# Editing a minibinder against the bacterial fucose operon protein FucU

Target sequence: MLIGISSLLTPDVLYALAAMGHGDRVAIVDANFPAERIARRLNRLPAIPVPPVLDAILKLLPLDGFVDDPAVSMQQVGDPDAVPEAVADIDATLRAHGHAASRRIERYAFYEETAHCFAVIQTGEGRPYGNVILAKGVIFADHPG

Starting binder, 68 residues: SEEEERKAQARNQLKHAPSIAEMLKQEIIQDFIAKGGTKEALEEAKARIKRLQSNARKHIARLKKIIN

The two are predicted to dock like this:
Amino acid sequence: MLIGISSLLTPDVLYALAAMGHGDRVAIVDANFPAERIARRLNRLPAIPVPPVLDAILKLLPLDGFVDDPAVSMQQVGDPDAVPEAVADIDATLRAHGHAASRRIERYAFYEETAHCFAVIQTGEGRPYGNVILAKGVIFADHPG
Amino acid sequence: SEEEERKAQARNQLKHAPSIAEMLKQEIIQDFIAKGGTKEALEEAKARIKRLQSNARKHIARLKKIIN
Repeated sequence: MLIGISSLLTPDVLYALAAMGHGDRVAIVDANFPAERIARRLNRLPAIPVPPVLDAILKLLPLDGFVDDPAVSMQQVGDPDAVPEAVADIDATLRAHGHAASRRIERYAFYEETAHCFAVIQTGEGRPYGNVILAKGVIFADHPG
Repeated sequence: SEEEERKAQARNQLKHAPSIAEMLKQEIIQDFIAKGGTKEALEEAKARIKRLQSNARKHIARLKKIIN
């Protein structure tokens, strides 16, 4: 555990977030997501739903301000205009950190985008569509002198 | 406080936003050159630069609101 960092974030998750460069992406996905098949790097947080994991990450990870869609979530199959309960919670968490709501994309497009993510964090989220991809922004250390 | 930390982060991002936008523009130009400088690649590069500059302006405006 570290002072000022949520205990929800394991050392492996913290490593992945720190190792990402500008524009690299991380996916935070539900318990039923095919993460083992798709992920380049997989971290598991099996007891924790998506919103508290997302909240903890957004305290550390700036989002890319230079793209239209730094947060992408999943459309409901068969009804792309619907906002699933889990996606509504994702969007509420994003707004609490000063970010716009996620852009929802079709399920298989989401799988394809996840295949290009630096890392995937699979949570214990049991609700369907509880999936979000974040693009990392730039961090500058302000050094005197 | 959490609000003061958020404002400090926004100030750092705002300070560097123009130079980041310029670096991203140069990456788009290098990608255009690497694709052989074709007419199709040129139109794609122009569209990407316009989108980048629009997003940069929106990002700067959001940061200023956080600071104020």

Two binder helices meet loops of FucU. Binder I20, L24, L52, N55, A56 and H59 surround target F66, binder H16 and I20 rest on target F140, and binder R51 and N55 make polar contacts with target D68.

All structures and changes in binding here are computed, and none has been measured. Each round edits the best binder so far, called the template.

## Round 1: I20K

Binder I20, on helix 1, lies against target F66, V138 and F140. Could I20K cost the binder some predicted grip?

Result: Yes, the modelled grip loosens. No reliable pose emerges; lysine's charge probably suits this hydrophobic patch poorly.

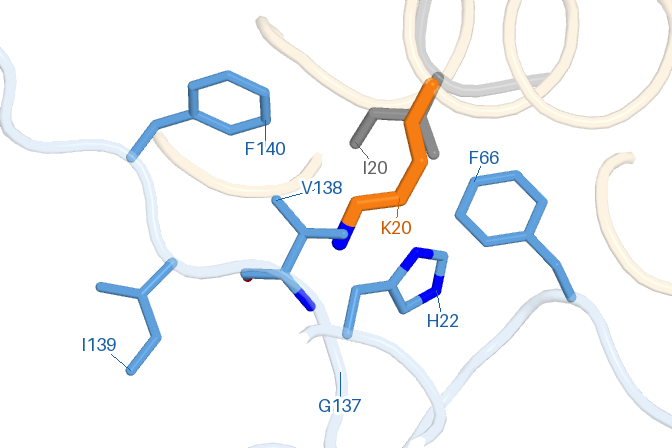
I20K overlaid on the earlier pose near target F66, V138 and F140, with the old side chain gray, the new one orange and target residues blue. Throughout, dashed lines are the polar contacts of just the one model drawn; the text follows the consensus of the predictions, so the two can differ.

## Round 2: L24H

Binder L24, one turn along, also touches target F66. Is L24H predicted to improve on the template?

Result: No, it is a step backward. The binder's placement becomes uncertain, and polar histidine may cover the phenyl ring less well than leucine.

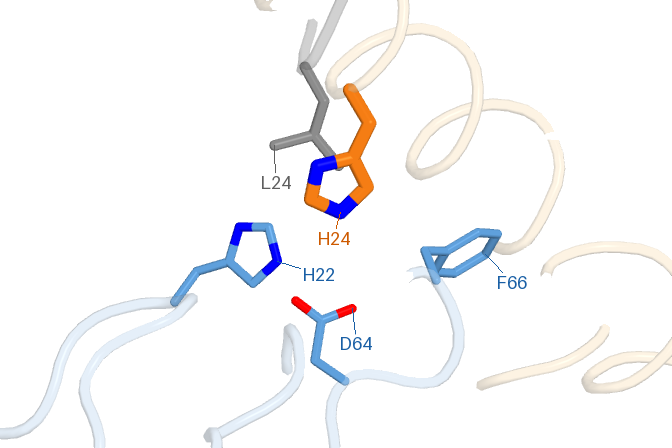
L24H beside target H22, D64 and F66.

## Round 3: A21L + A56K

Binder A21 on helix 1 grazes target F66, while A56 on helix 2 sits against it. Does A21L + A56K gain predicted affinity?

Result: No, computed affinity falls. With no dependable pose, crowding around target F66 is only a guess, and either edit could be responsible.

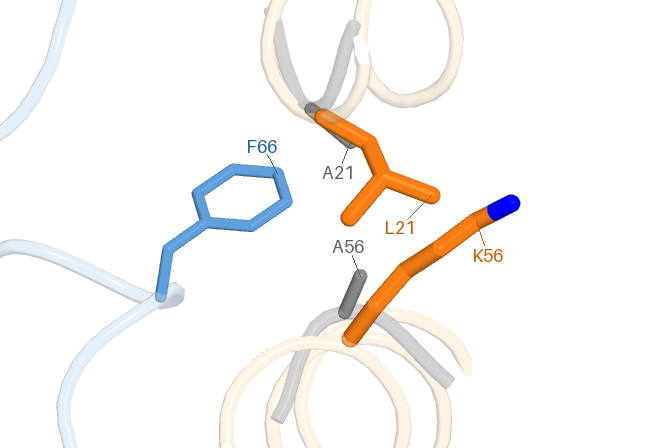
A21L + A56K around target F66.

## Round 4: N12A

Binder N12, on helix 1, only brushes target F140 and D142. Is N12A likely to hurt the interaction?

Result: No, it is predicted to help, and this variant becomes the template. Alanine settles against both target residues, perhaps because its small side chain allows a closer approach in this pose.

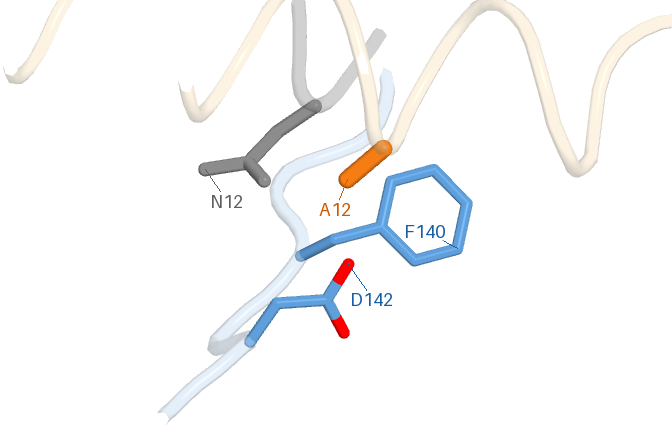
N12A beside target F140 and D142.

## Round 5: A17F + A21N

Binder A17 and A21, on helix 1, both skim target F66. Could A17F + A21N weaken the modelled grip?

Result: Yes, the predicted grip loosens sharply. No clear pose results. Larger side chains may not fit beside target F66, though the two effects cannot be separated.

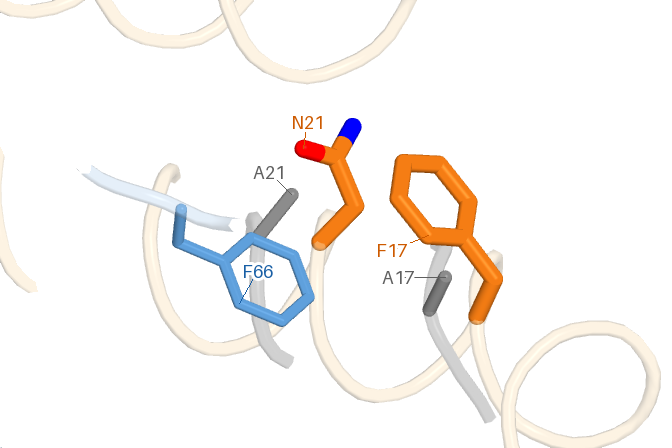
A17F + A21N near target F66.

## Round 6: A12W + L52W

Binder A12 meets target F140 and D142, and binder L52 on helix 2 meets target F66. Is A12W + L52W a predicted improvement?

Result: No, it is a large step backward. The pose is unresolved, and tryptophan's bulk could obstruct either contact.

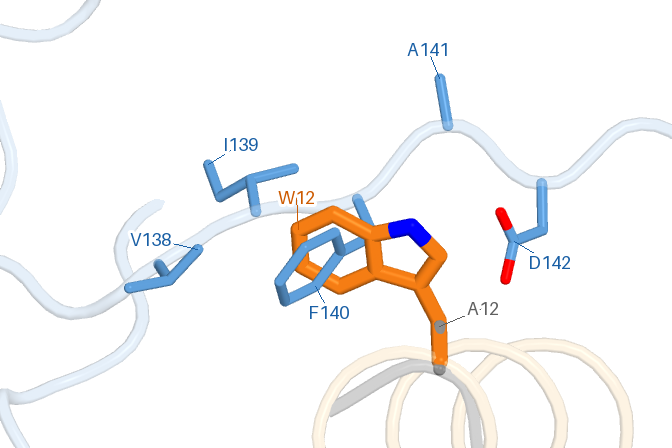
A12W overlaid on the earlier pose, along target V138 to D142.

## Round 7: Q9I

Binder Q9, on helix 1, touches target I139 and F140 and hydrogen-bonds to the latter's backbone. Does Q9I raise computed affinity?

Result: No, predicted affinity is about unchanged, so the template stays. Isoleucine gives up that bond and touches target H143, while binder K15 gains a salt bridge to target D142, possibly compensating.

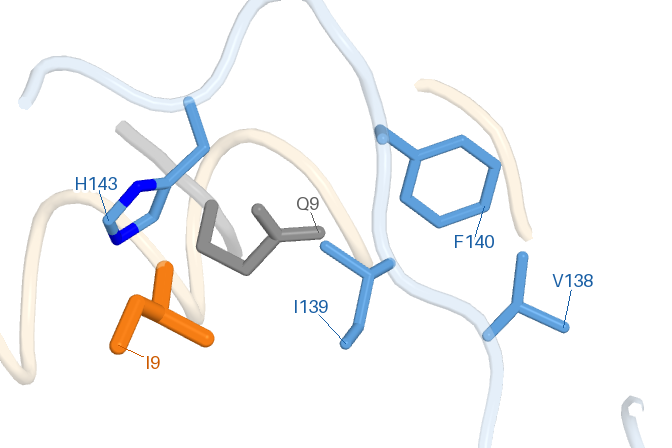
Q9I with target I139, F140 and H143.

## Round 8: L24F

Binder L24 leans on target F66. Is L24F expected to hurt the interaction?

Result: Yes, it is predicted to hurt. Phenylalanine keeps target F66 and adds target H22, so the contacts do not explain the loss.

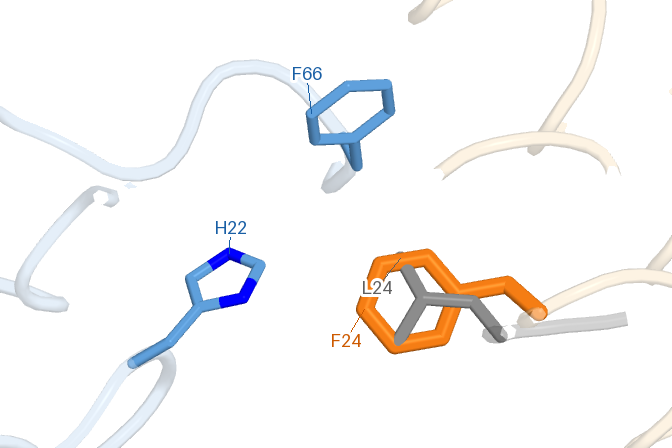
L24F with target H22 and F66.

## Round 9: A12W

Binder A12 still rests on target F140 and D142. Could A12W alone cost some predicted grip?

Result: Yes, the modelled grip loosens. No trustworthy pose appears, and tryptophan is probably too large here. The steeper drop in round 6 suggests that L52W adds harm of its own.

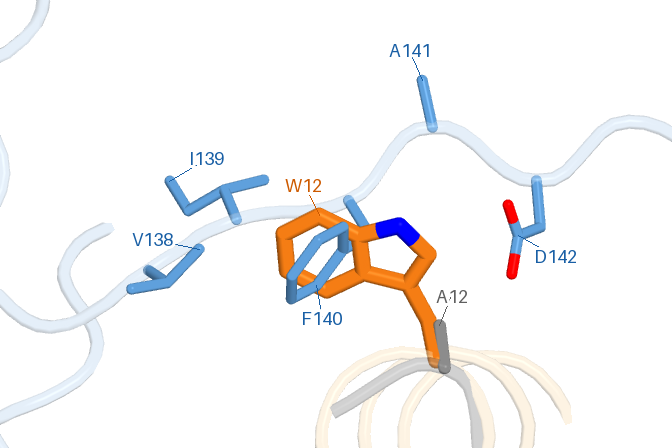
A12W overlaid on the earlier pose near target F140 and D142.

## Round 10: H59L

Binder H59, on helix 2, lies over target G65 and F66. Is H59L predicted to beat the template?

Result: No, it falls behind. Its placement is uncertain; branched leucine may fit this loop less well than a flat ring.

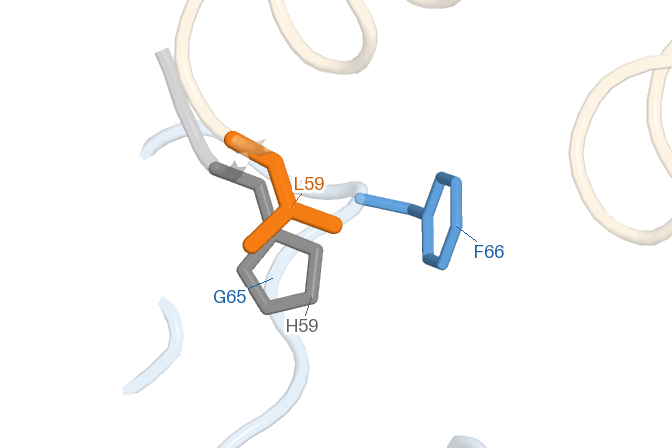
H59L beside target G65 and F66.

## Round 11: Q9R + N55D

Binder Q9 contacts target I139 and F140. Binder N55, on helix 2, lines target F66, V67 and D68, hydrogen-bonding to the last. Does Q9R + N55D gain predicted affinity?

Result: No, computed affinity drops steeply, with no reliable pose. Aspartate lacks asparagine's hydrogen-bond donor and may repel target D68, but Q9R could also contribute.

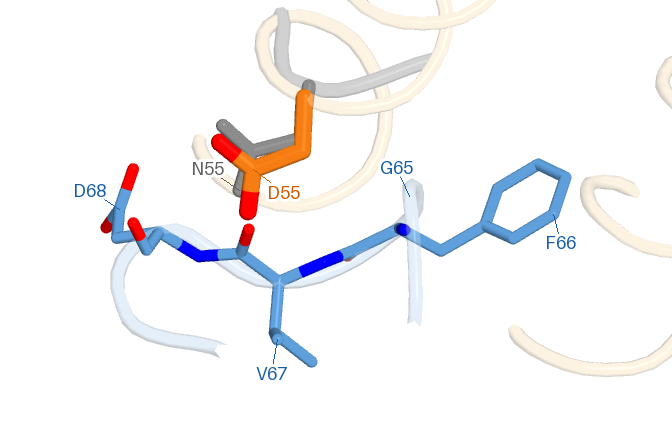
N55D overlaid on the earlier pose, along target G65 to D68.

## Round 12: R6L + I20M

Binder R6, early in helix 1, has no lasting target contact, while binder I20 touches target F66, V138 and F140. Is R6L + I20M likely to hurt the interaction?

Result: No, it is predicted to help, and both edits enter the template. Binder M20 keeps the same partners, and L6 grazes target H97. Binder E2 and K15 gain salt bridges to target K59 and D142 respectively, and binder H16 hydrogen-bonds to target D142.

Meanwhile, binder Q9 loses its bond to target F140, binder A12 leaves that residue, and binder N55 loses its packing against target D68. Flexible methionine or the removal of arginine's charge may let helix 1 resettle, but neither edit is tested alone.

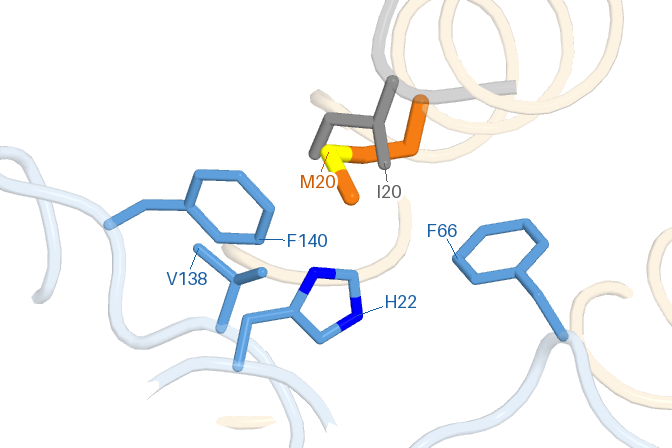
I20M among target H22, F66, V138 and F140.

## Round 13: L6E + A12L

Binder L6 brushes target H97, and binder A12 now rests on target H143. Could L6E + A12L cost some modelled grip?

Result: Yes, the predicted grip loosens. Binder E6 finds no steady partner, and L12 meets target F140 and D142. Binder Q9 regains its backbone bond and some packing is added, but the bridge from binder E2 to target K59 disappears. That loss may matter, whichever edit causes it.

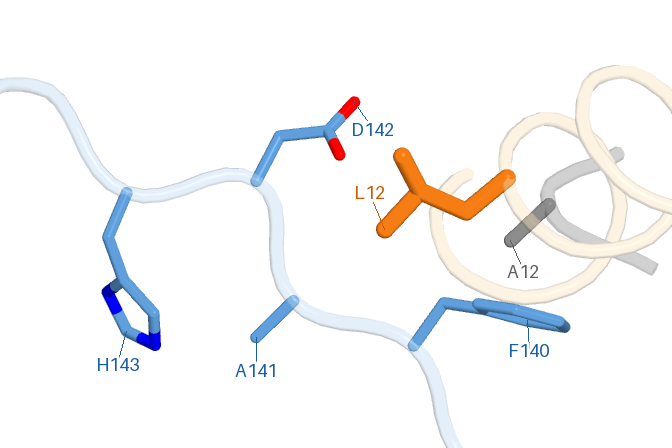
A12L along target F140 to H143.

## Round 14: H59Y

Binder H59 covers target G65 and F66. Is H59Y a predicted improvement on the template?

Result: No, it is roughly equal, and histidine stays. Tyrosine keeps the same contacts. Given leucine's setback, a flat ring seems to be the useful feature.

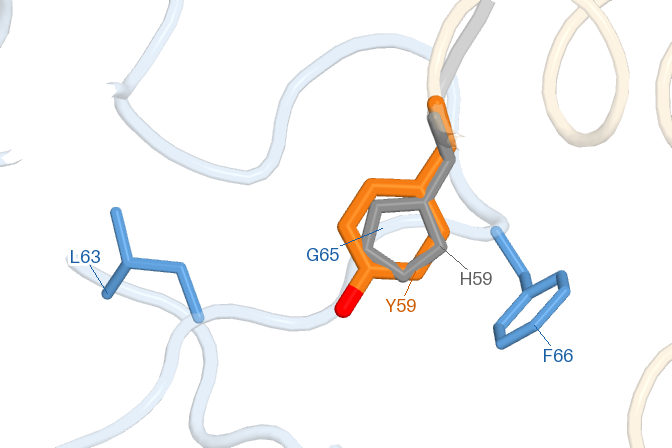
H59Y near target L63, G65 and F66.

## Round 15: N55H

Binder N55 touches target F66 and V67 and hydrogen-bonds to target D68. Does N55H increase computed affinity?

Result: No, predicted affinity falls greatly. Histidine retains these contacts, but binder R51 loses its salt bridge to target D68. The larger ring may disturb how both binder residues share that carboxylate.

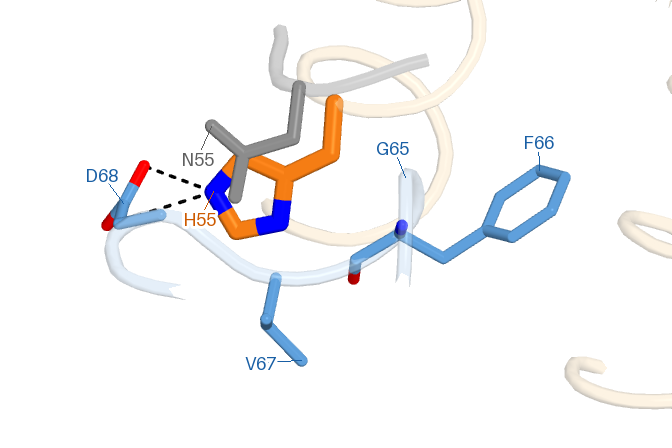
N55H beside target F66, V67 and D68.

## Round 16: L24V + R62K

Binder L24 contacts target F66, while binder R62 on helix 2 just reaches target G98, H99 and A100. Is L24V + R62K expected to hurt the interaction?

Result: Yes, the predicted harm is large, and no clear pose remains. Both replacements are shorter and may fall short of their partners, though their separate effects are unknown.

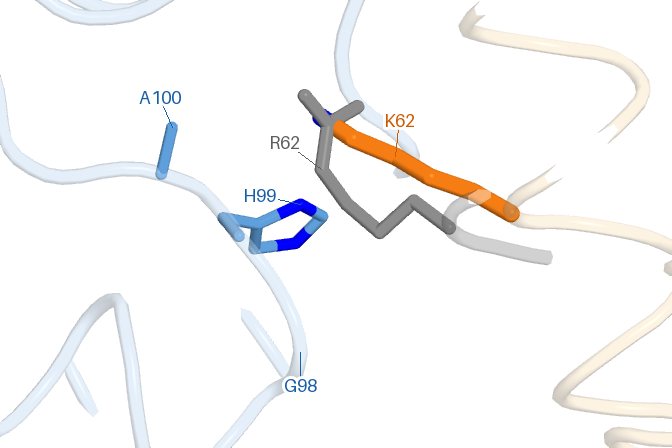
R62K near target G98, H99 and A100.

## Round 17: A12N

Binder A12 lies against target H143. Could A12N, which restores the starting residue, cost some predicted grip?

Result: No, the modelled grip tightens greatly, and this variant becomes the template. Asparagine hydrogen-bonds to the backbone and side chain of target D142 and nestles against target H143 and P144. Binder Q9 now touches target P144 and bonds to its backbone. The contrast with round 4 suggests that R6L + I20M brings the amide's partners within reach.

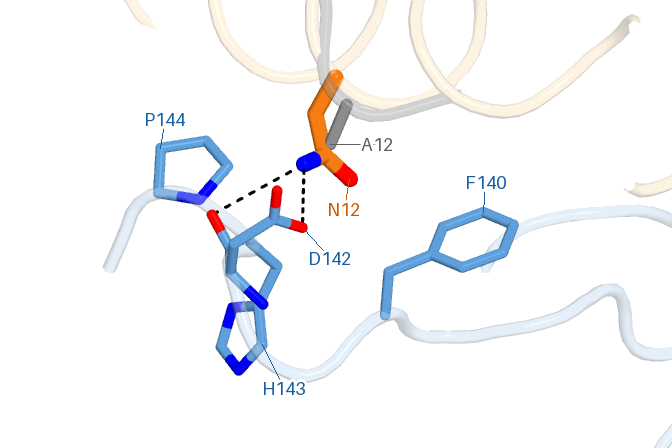
A12N with target F140, D142, H143 and P144.

## The best design

The round 17 design is best overall and is predicted to bind far better than the start. With position 12 restored, its net change is R6L + I20M.

Final sequence: SEEEELKAQARNQLKHAPSMAEMLKQEIIQDFIAKGGTKEALEEAKARIKRLQSNARKHIARLKKIIN

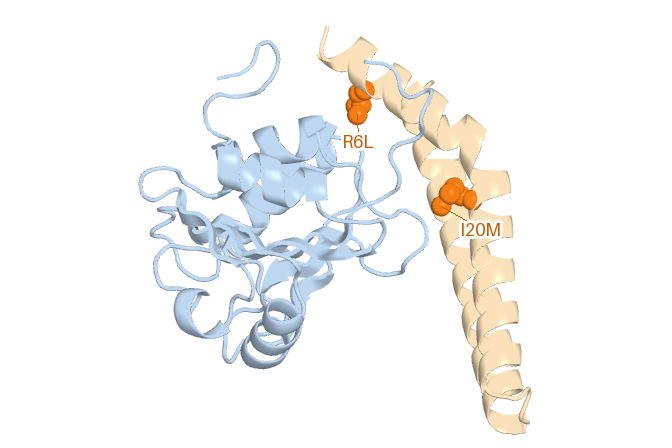
The final complex, with the target pale blue, the binder pale orange and the side chains changed by R6L + I20M as orange spheres.

## What does FucU want from a binder?

The predictions favor a close hydrophobic fit around target F66, supplied by binder M20, L24, L52 and A56, with histidine or tyrosine at 59. Binder M20 also reaches target V138 and F140, and is favored in combination with L6.

Around this core, they favor polar partners for the target's aspartates: binder R51 and N55 for target D68, and binder N12, K15 and H16 for target D142. Asparagine at 12 beats alanine only with R6L + I20M present.

They disfavor lysine at binder position 20, histidine or phenylalanine at 24, tryptophan at 12, histidine at 55 and leucine at 59. Enlarging 17, 21, 52 or 56, shortening 24 or 62, and placing an acid at 55 also look risky, though that evidence comes only from paired edits.